# Substitutions in a nanobody against a DUF3223 protein

The target was a DUF3223 domain-containing protein from Pseudomonadota, possibly represented here by just one domain. Its site was largely helical, with neighbouring strands and loops, and mixed small hydrophobic patches with charges of both signs.

Target sequence: MAKKPFSLANGRSWSTRQEAIAHFTEMLGRYKVDETVPQGTDHDDLLALLQHYDRDVPQGQETKIGIGVERFAKGQCRGEGFTRPCFFVHRADGSSDDFSFIKAVRS

Starting nanobody: QVQLQESGGGLVQAGGSLRLSCKASGITLSSNLLTWYRQAPGKERELVALIVNKDKTRTVDSVKGRFTISRDNVQNTVYLEMNNLKPEDTAVYYCNALDVDRDVEYWGQGTQVTVSS

Backbone model:
Amino acid sequence: MAKKPFSLANGRSWSTRQEAIAHFTEMLGRYKVDETVPQGTDHDDLLALLQHYDRDVPQGQETKIGIGVERFAKGQCRGEGFTRPCFFVHRADGSSDDFSFIKAVRS
Amino acid sequence: QVQLQESGGGLVQAGGSLRLSCKASGITLSSNLLTWYRQAPGKERELVALIVNKDKTRTVDSVKGRFTISRDNVQNTVYLEMNNLKPEDTAVYYCNALDVDRDVEYWGQGTQVTVSS
Repeated sequence: MAKKPFSLANGRSWSTRQEAIAHFTEMLGRYKVDETVPQGTDHDDLLALLQHYDRDVPQGQETKIGIGVERFAKGQCRGEGFTRPCFFVHRADGSSDDFSFIKAVRS
Repeated sequence: QVQLQESGGGLVQAGGSLRLSCKASGITLSSNLLTWYRQAPGKERELVALIVNKDKTRTVDSVKGRFTISRDNVQNTVYLEMNNLKPEDTAVYYCNALDVDRDVEYWGQGTQVTVSS
């Protein structure tokens, strides 16, 4: 049952993965759908989270960051049988993708 | 079969109080991230409060000082104490449990809270 700490390269840390997930749950709740996350602390935390997520992507497979992050935004993504709010990464080439901060923290 | 069942909603006048309950069966709430959300008609479901780890609680600014989330592990129940209710608190309230280790999320069916002016 290890309650191991979770840390990001930008210096953020939490005593448990559950606390890290709570942080991003609260962050998501501060935005409206289609709202861009402004440059600043929230942007930096999301970027660090994606850097963490991408670190284990096998060579030759696509990363969430891709060619570079332009901005993050709140959007709606498709879950199993329902639509829910989630973060999107918008990349420098105009592409976008959703990502799960829960899966990123668990990685 | 995992079930979350909300109760305790109803009609209340502004300034009043309600206590919502969410009783779990099929899972033990003590190891889950527990959250209350609410949804007014035509609006997105929004965060209200959460309890992380065993007893660390957080509430959104719009209800801070008025709402309190708590948990009773013996009754396997999470609560939302709502005080000084305002008409803008009118919504269906949902409880949510997240099993982080399994990435499995459970939702209740919701309970209506209506605050008249």

Numbering runs sequentially along each chain, without an antibody scheme. All structures and binding effects were computed rather than measured. A script chose the nanobody substitutions, and each mutant was built on and compared with the reference, the best design so far.

## N32K, V52T and K54E

In the nanobody's first binding loop, CDR1, Asn32 grazed target Gln18. In CDR2, Val52 packed against target Gln18, Glu19 and Ala22, while Lys54 had no steady partner. The mutant was expected to be a stronger binder and became the reference.

Thr52 hydrogen-bonded to target Glu19, and Glu54 to target Ser15, while Lys32 still only grazed Gln18. Threonine adds a hydroxyl to a valine-like shape, and the new bonds may have outweighed repulsion between Glu54 and Glu19.

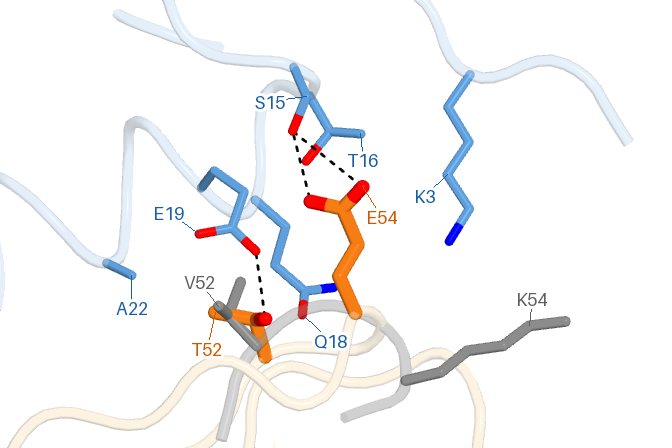
V52T and K54E near target Ser15, Gln18, Glu19 and Ala22, with old side chains gray, new ones orange and target residues blue. Here and below, any dashes link polar atoms that lie close in one sampled model; the discussion ignores those that don't recur across predictions.

## L50F, V100T and D103T

Leu50 in CDR2 rested on target Ala22 and Thr25. In CDR3, Val100 covered target Arg17, Gln18 and Ile21, and Asp103 formed a salt bridge with target Arg106. This combination was predicted to be very damaging.

Phe50 traded Thr25 for target Glu26, Thr100 lost Arg17, and neutral Thr103 could not keep the salt bridge. Any of these could have contributed.

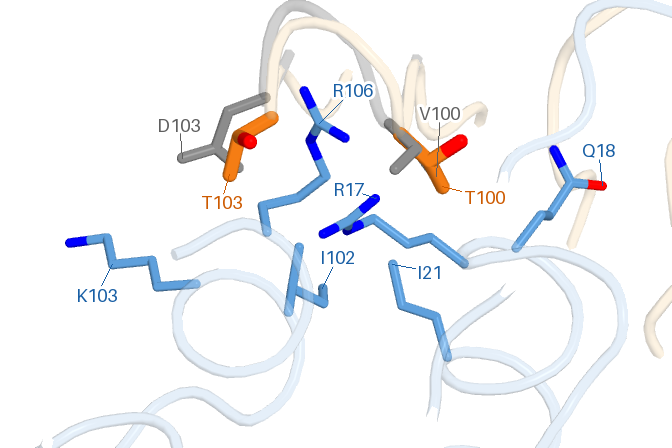
V100T and D103T beside target Arg17, Gln18, Ile21 and Arg106.

## N53D and D55L

Within CDR2, Asn53 met target Gln18 through packing and a backbone hydrogen bond, whereas Asp55 made no lasting contact. The pair was predicted to be advantageous and was carried into the new reference.

Asp53 kept those contacts and added a salt bridge to target Lys3. Charge pairing is the likeliest explanation, although Leu55, also without steady contact, may have helped indirectly.

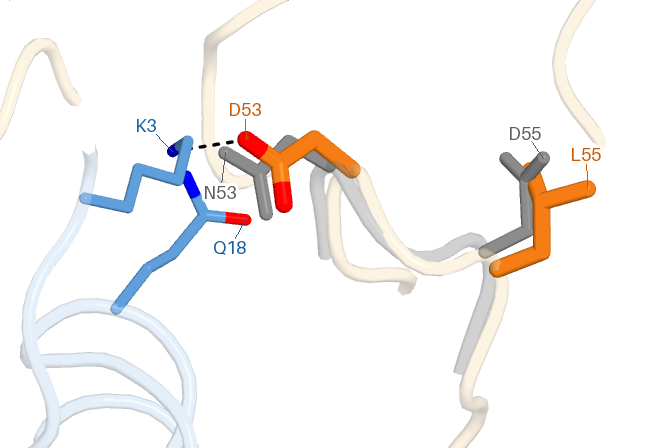
N53D and D55L with target Lys3 and Gln18.

## K56Y, R58S and D101N

CDR2's Lys56 lay against target Glu19, and Arg58 stretched across target Ala22, His23 and Glu26. The backbone of CDR3's Asp101 bonded to target Arg106. A weaker binder was expected from this mutant.

Tyr56 and Ser58 both hydrogen-bonded to Glu26, and Asn101 kept the backbone bond, but nanobody Thr52 and Glu54 lost their hydrogen bonds. Removing two positive charges beside acidic target residues may have been costly.

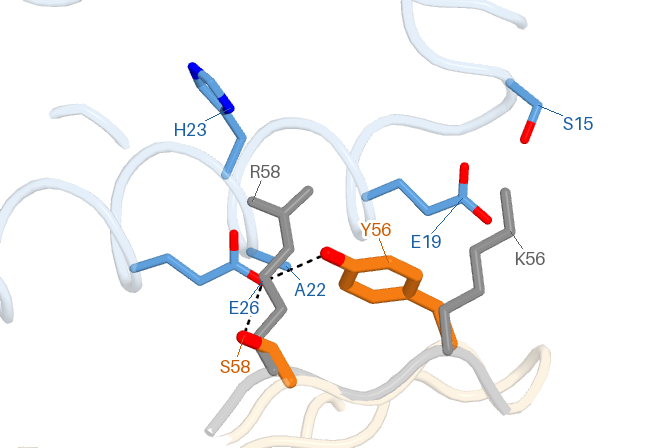
K56Y and R58S near target Glu19, Ala22, His23 and Glu26.

## L33P, D101Y and E105D

Leu33 in CDR1 packed against target Gln18 and Ala22. In CDR3, Asp101 bonded to target Arg106, and Glu105 paired with target Arg84. The prediction was that these substitutions would be severely harmful.

No reliable binding arrangement emerged, so contacts could not explain the result. Proline, which restricts the backbone, may have distorted CDR1.

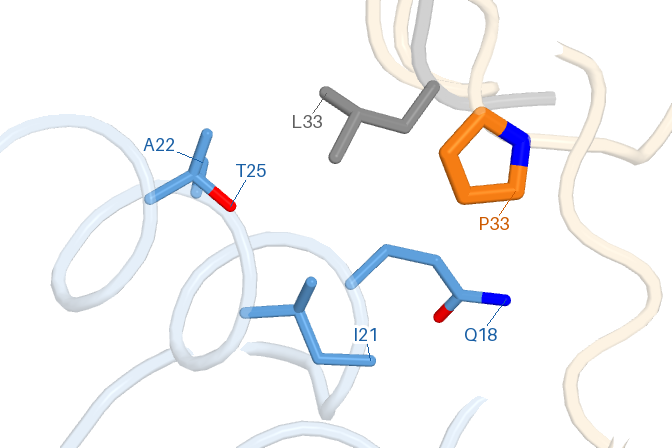
L33P with target Gln18, Ile21, Ala22 and Thr25.

## L50V, E54L and V100E

Leu50 touched target Ala22 and Thr25, Glu54 bonded to target Ser15, and Val100 sat against target Gln18, Ile21 and Arg106. Together the changes were predicted to be harmful.

The shorter Val50 lost Thr25, and Leu54 lost the hydrogen bond. Glu100 bonded to Gln18 but gave up Arg106, including a backbone bond. A carboxylate probably suited hydrophobic Ile21 poorly.

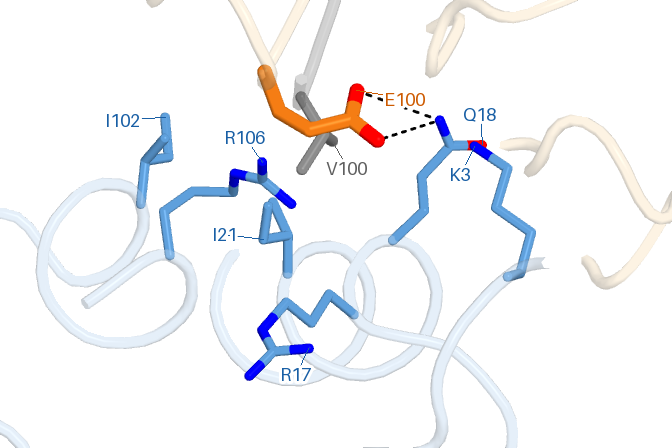
V100E among target Gln18, Ile21 and Arg106.

## L33F, R58Y and D103Y

Leu33 contacted target Gln18 and Ala22, Arg58 spanned target Ala22, His23 and Glu26, and Asp103 leaned on target Arg106. With three aromatic replacements, the mutant was expected to be a weaker binder.

Phe33 added target Ile21 and Tyr103 added target Ile102 and Lys103, but Tyr58 kept only Glu26. Hydrogen bonds to target Ser15 and Gln76 disappeared, so the rings may have shifted the fit.

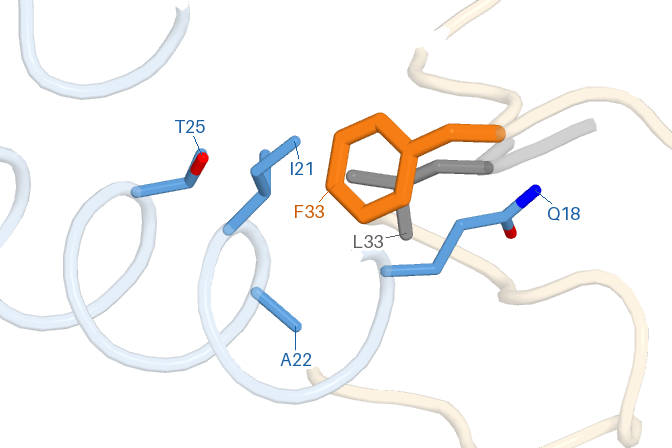
L33F beside target Gln18, Ile21 and Ala22.

## K32R and L50F

Lys32 only brushed target Gln18, while Leu50 packed on target Ala22 and Thr25. A much weaker binder was expected.

Arg32 remained peripheral, and Phe50 lost Thr25. Nanobody Lys56 and Arg58 gained salt bridges, but framework residues Glu44 and Leu47 lost contacts with target Gln76 and Gly29. The rigid ring plausibly fitted the helix less well than leucine.

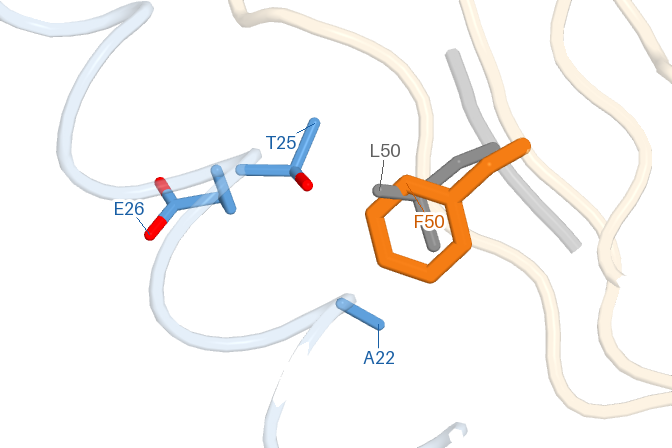
L50F near target Ala22, Thr25 and Glu26.

## R58H, D101N and D103Y

Arg58 lay along target Ala22, His23 and Glu26, while Asp101 and Asp103 both met target Arg106. These substitutions were predicted to be tolerated, with no clear gain, and were not kept.

His58 retained only Glu26, Asn101 added a hydrogen bond to target Arg17, and Tyr103 spread over target Ile102, Lys103 and Arg106. Gains and losses perhaps balanced.

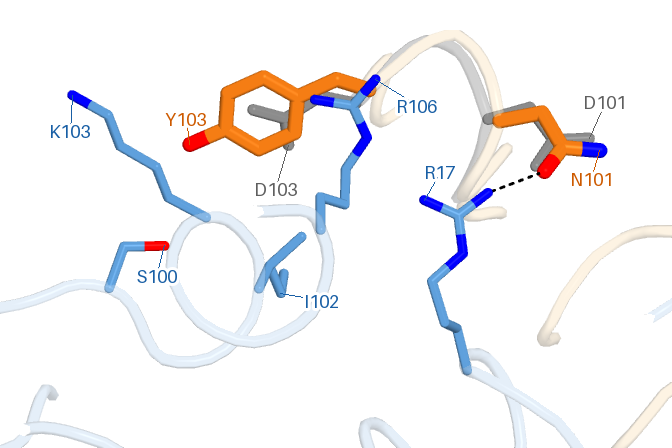
D101N and D103Y with target Arg17, Ile102, Lys103 and Arg106.

## L50F and R102Q

Leu50 sat on target Ala22 and Thr25, and CDR3's Arg102 scarcely reached target Arg106. This pair was predicted to be highly damaging.

Gln102 stayed marginal, while Phe50 again lost Thr25 and the same framework contacts vanished. The recurrence with a different peripheral substitution pointed toward L50F, although it was never tested alone.

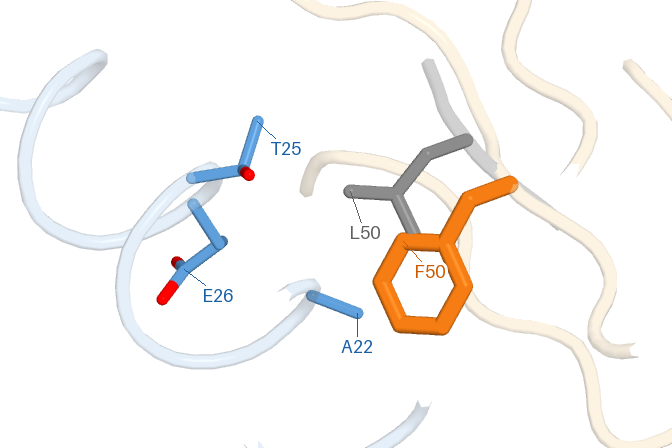
L50F alongside target Ala22, Thr25 and Glu26.

## L98Q, V100L and E105Y

In CDR3, Leu98 covered target Ile21 and Ile102, Val100 touched target Gln18, Ile21 and Arg106, and Glu105 paired with target Arg84. Replacing all three was predicted to be very harmful.

Gln98 lost Ile21, Leu100 no longer packed on Arg106, and Tyr105 lost the salt bridge. Both hydrophobic packing and charge pairing probably suffered.

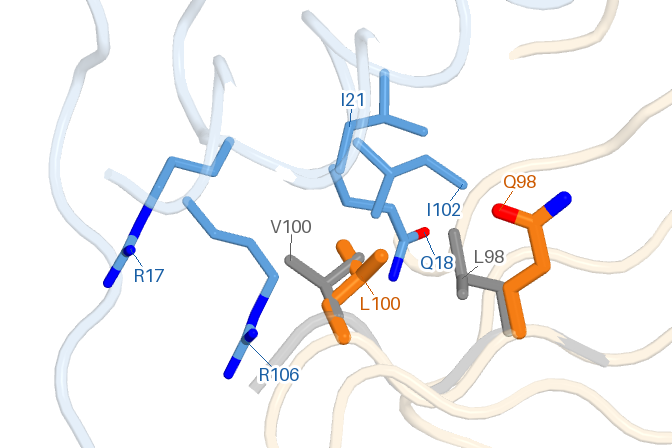
L98Q and V100L near target Gln18, Ile21, Ile102 and Arg106.

## L33I and T52W

Leu33 rested against target Gln18 and Ala22, and Thr52 hydrogen-bonded to target Glu19. The mutant was expected to be a far weaker binder.

Ile33 exchanged Ala22 for target Ile21. Trp52 covered more of the helix but lost the Glu19 bond, and neighbouring Asp53 and Glu54 lost contacts too, suggesting crowding in CDR2.

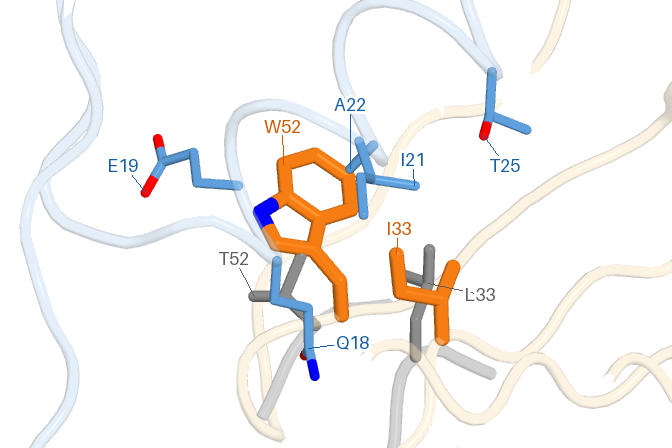
L33I and T52W with target Gln18, Glu19, Ile21 and Ala22.

## S31F, L33F and L50G

The backbone of CDR1's Ser31 bonded to target Gln18, while Leu33 and Leu50 shared target Ala22. These changes were predicted to be severely damaging.

The complex could not be modelled reliably, leaving the cause uncertain. Two rings might have crowded CDR1, while glycine removed a packing side chain altogether.

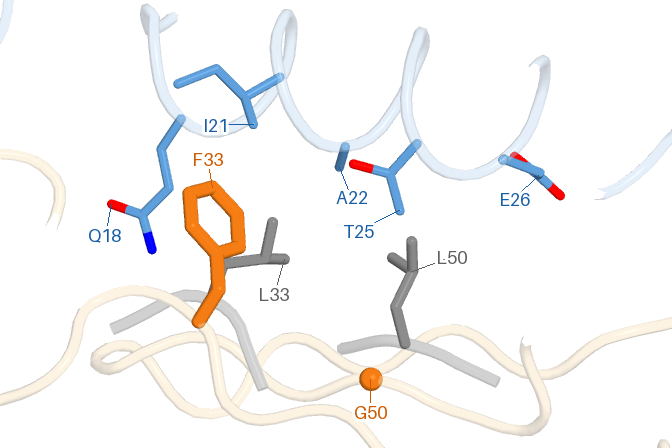
L33F and L50G near target Gln18, Ala22 and Thr25.

## L33I, L98P and E105M

Leu33 met target Gln18 and Ala22, Leu98 met target Ile21 and Ile102, and Glu105 paired with target Arg84. Here the expectation was a much weaker binder.

Ile33 lost Ala22, Pro98 lost Ile21, and Met105 only grazed Arg84. Proline may also have strained the base of CDR3.

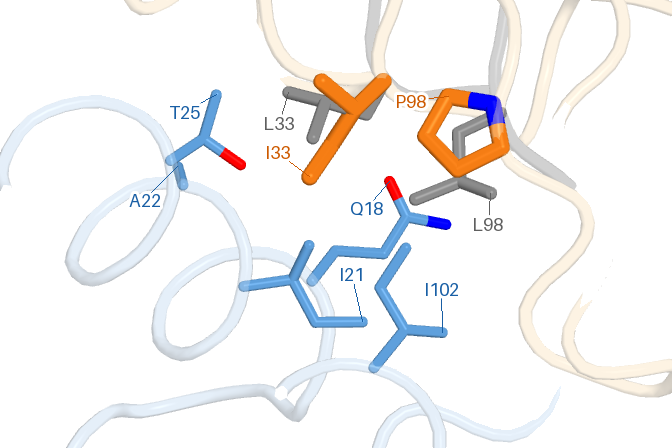
L33I and L98P among target Gln18, Ile21, Ala22 and Ile102.

## L50F and L98Q

Leu50 packed on target Ala22 and Thr25, and Leu98 on target Ile21 and Ile102. Substituting both was predicted to be strongly harmful.

Phe50 kept only Ala22 and Gln98 only Ile102. Three salt bridges appeared elsewhere, but apparently could not compensate for poorer packing.

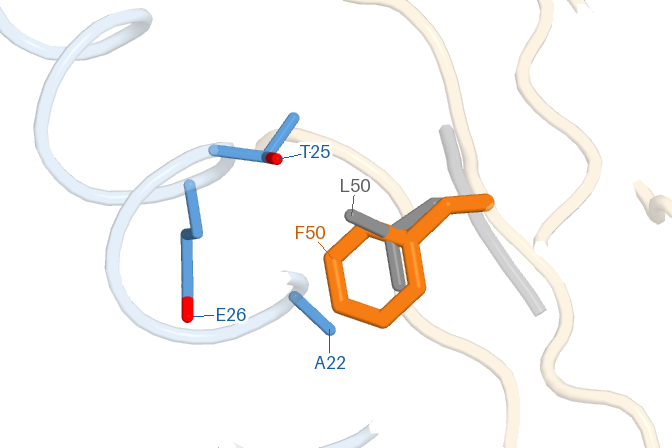
L50F beside target Ala22, Thr25 and Glu26.

## K56R and V104I

Lys56 lay against target Glu19, while CDR3's Val104 had no steady partner. This conservative pair was predicted to be harmless but no real improvement, so the reference stayed.

Arg56 formed a salt bridge with Glu19, and Ile104 remained without steady contact. Lysine had already supplied positive charge there, which may explain the lack of gain.

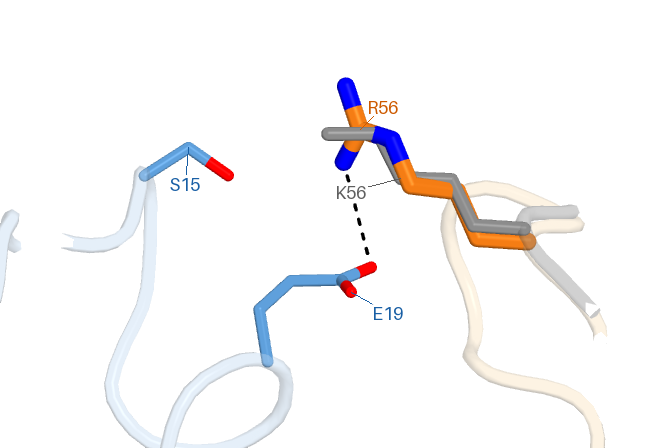
K56R with target Ser15 and Glu19.

## K32P and L33I

Lys32 skimmed target Gln18, and Leu33 packed on target Gln18 and Ala22. The mutant was expected to be a substantially weaker binder.

Pro32 gained a backbone bond to Gln18 and Ile33 added target Ile21, though bonds to target Ser15 and Gln76 were lost. The local contacts did not explain the large drop; proline or isoleucine's branching may have strained CDR1.

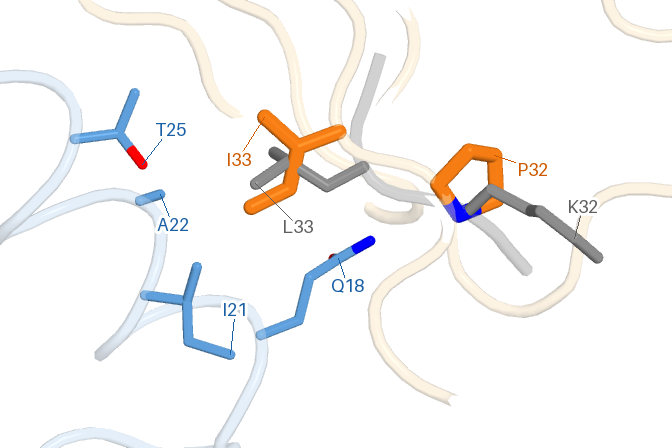
K32P and L33I near target Gln18, Ile21 and Ala22.

## The final design

The best design carried N32K, V52T, N53D, K54E and D55L. It was expected to be a stronger binder than the starting nanobody, and its interface was modelled with confidence.

Final nanobody: QVQLQESGGGLVQAGGSLRLSCKASGITLSSKLLTWYRQAPGKERELVALITDELKTRTVDSVKGRFTISRDNVQNTVYLEMNNLKPEDTAVYYCNALDVDRDVEYWGQGTQVTVSS

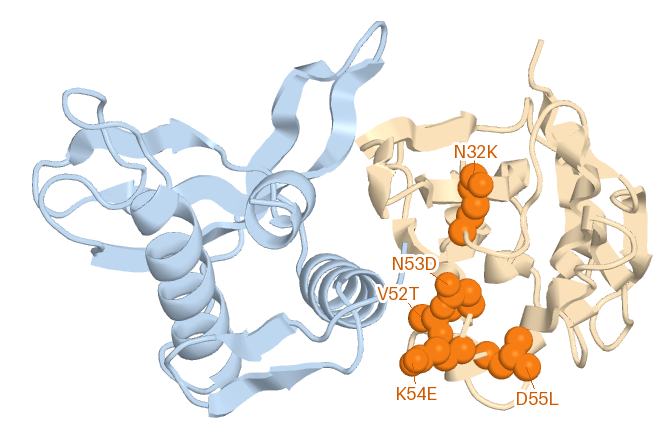
The whole final complex, with the target pale blue, the nanobody pale orange and side chains that differ from the start as orange spheres.

## What the predictions favor

Because substitutions came in groups, preferences at single positions remain inferences. The predictions favored aliphatic side chains against the target's helical surface: nanobody Leu33 and Leu50 around Ala22, and Leu98 and Val100 around Ile21. Every mutant altering one of these four was expected to be a weaker binder, even when it used another aliphatic residue.

Around that core, they favored polar partners: nanobody Thr52 for target Glu19, Asp53 for target Lys3, Glu54 for target Ser15, and Glu105 for target Arg84. Backbone bonds from nanobody Ser31 and Asp53 held target Gln18, and those from Val100 and Asp101 held target Arg106. Either lysine or arginine suited nanobody position 56, while positions 58, 101 and 103 accepted some change together.

The predictions argued against bulky rings at nanobody positions 33, 50 and 52, proline at 32, 33 or 98, and polar residues at 98 or 100. Extra salt bridges did not rescue mutants whose core packing had changed.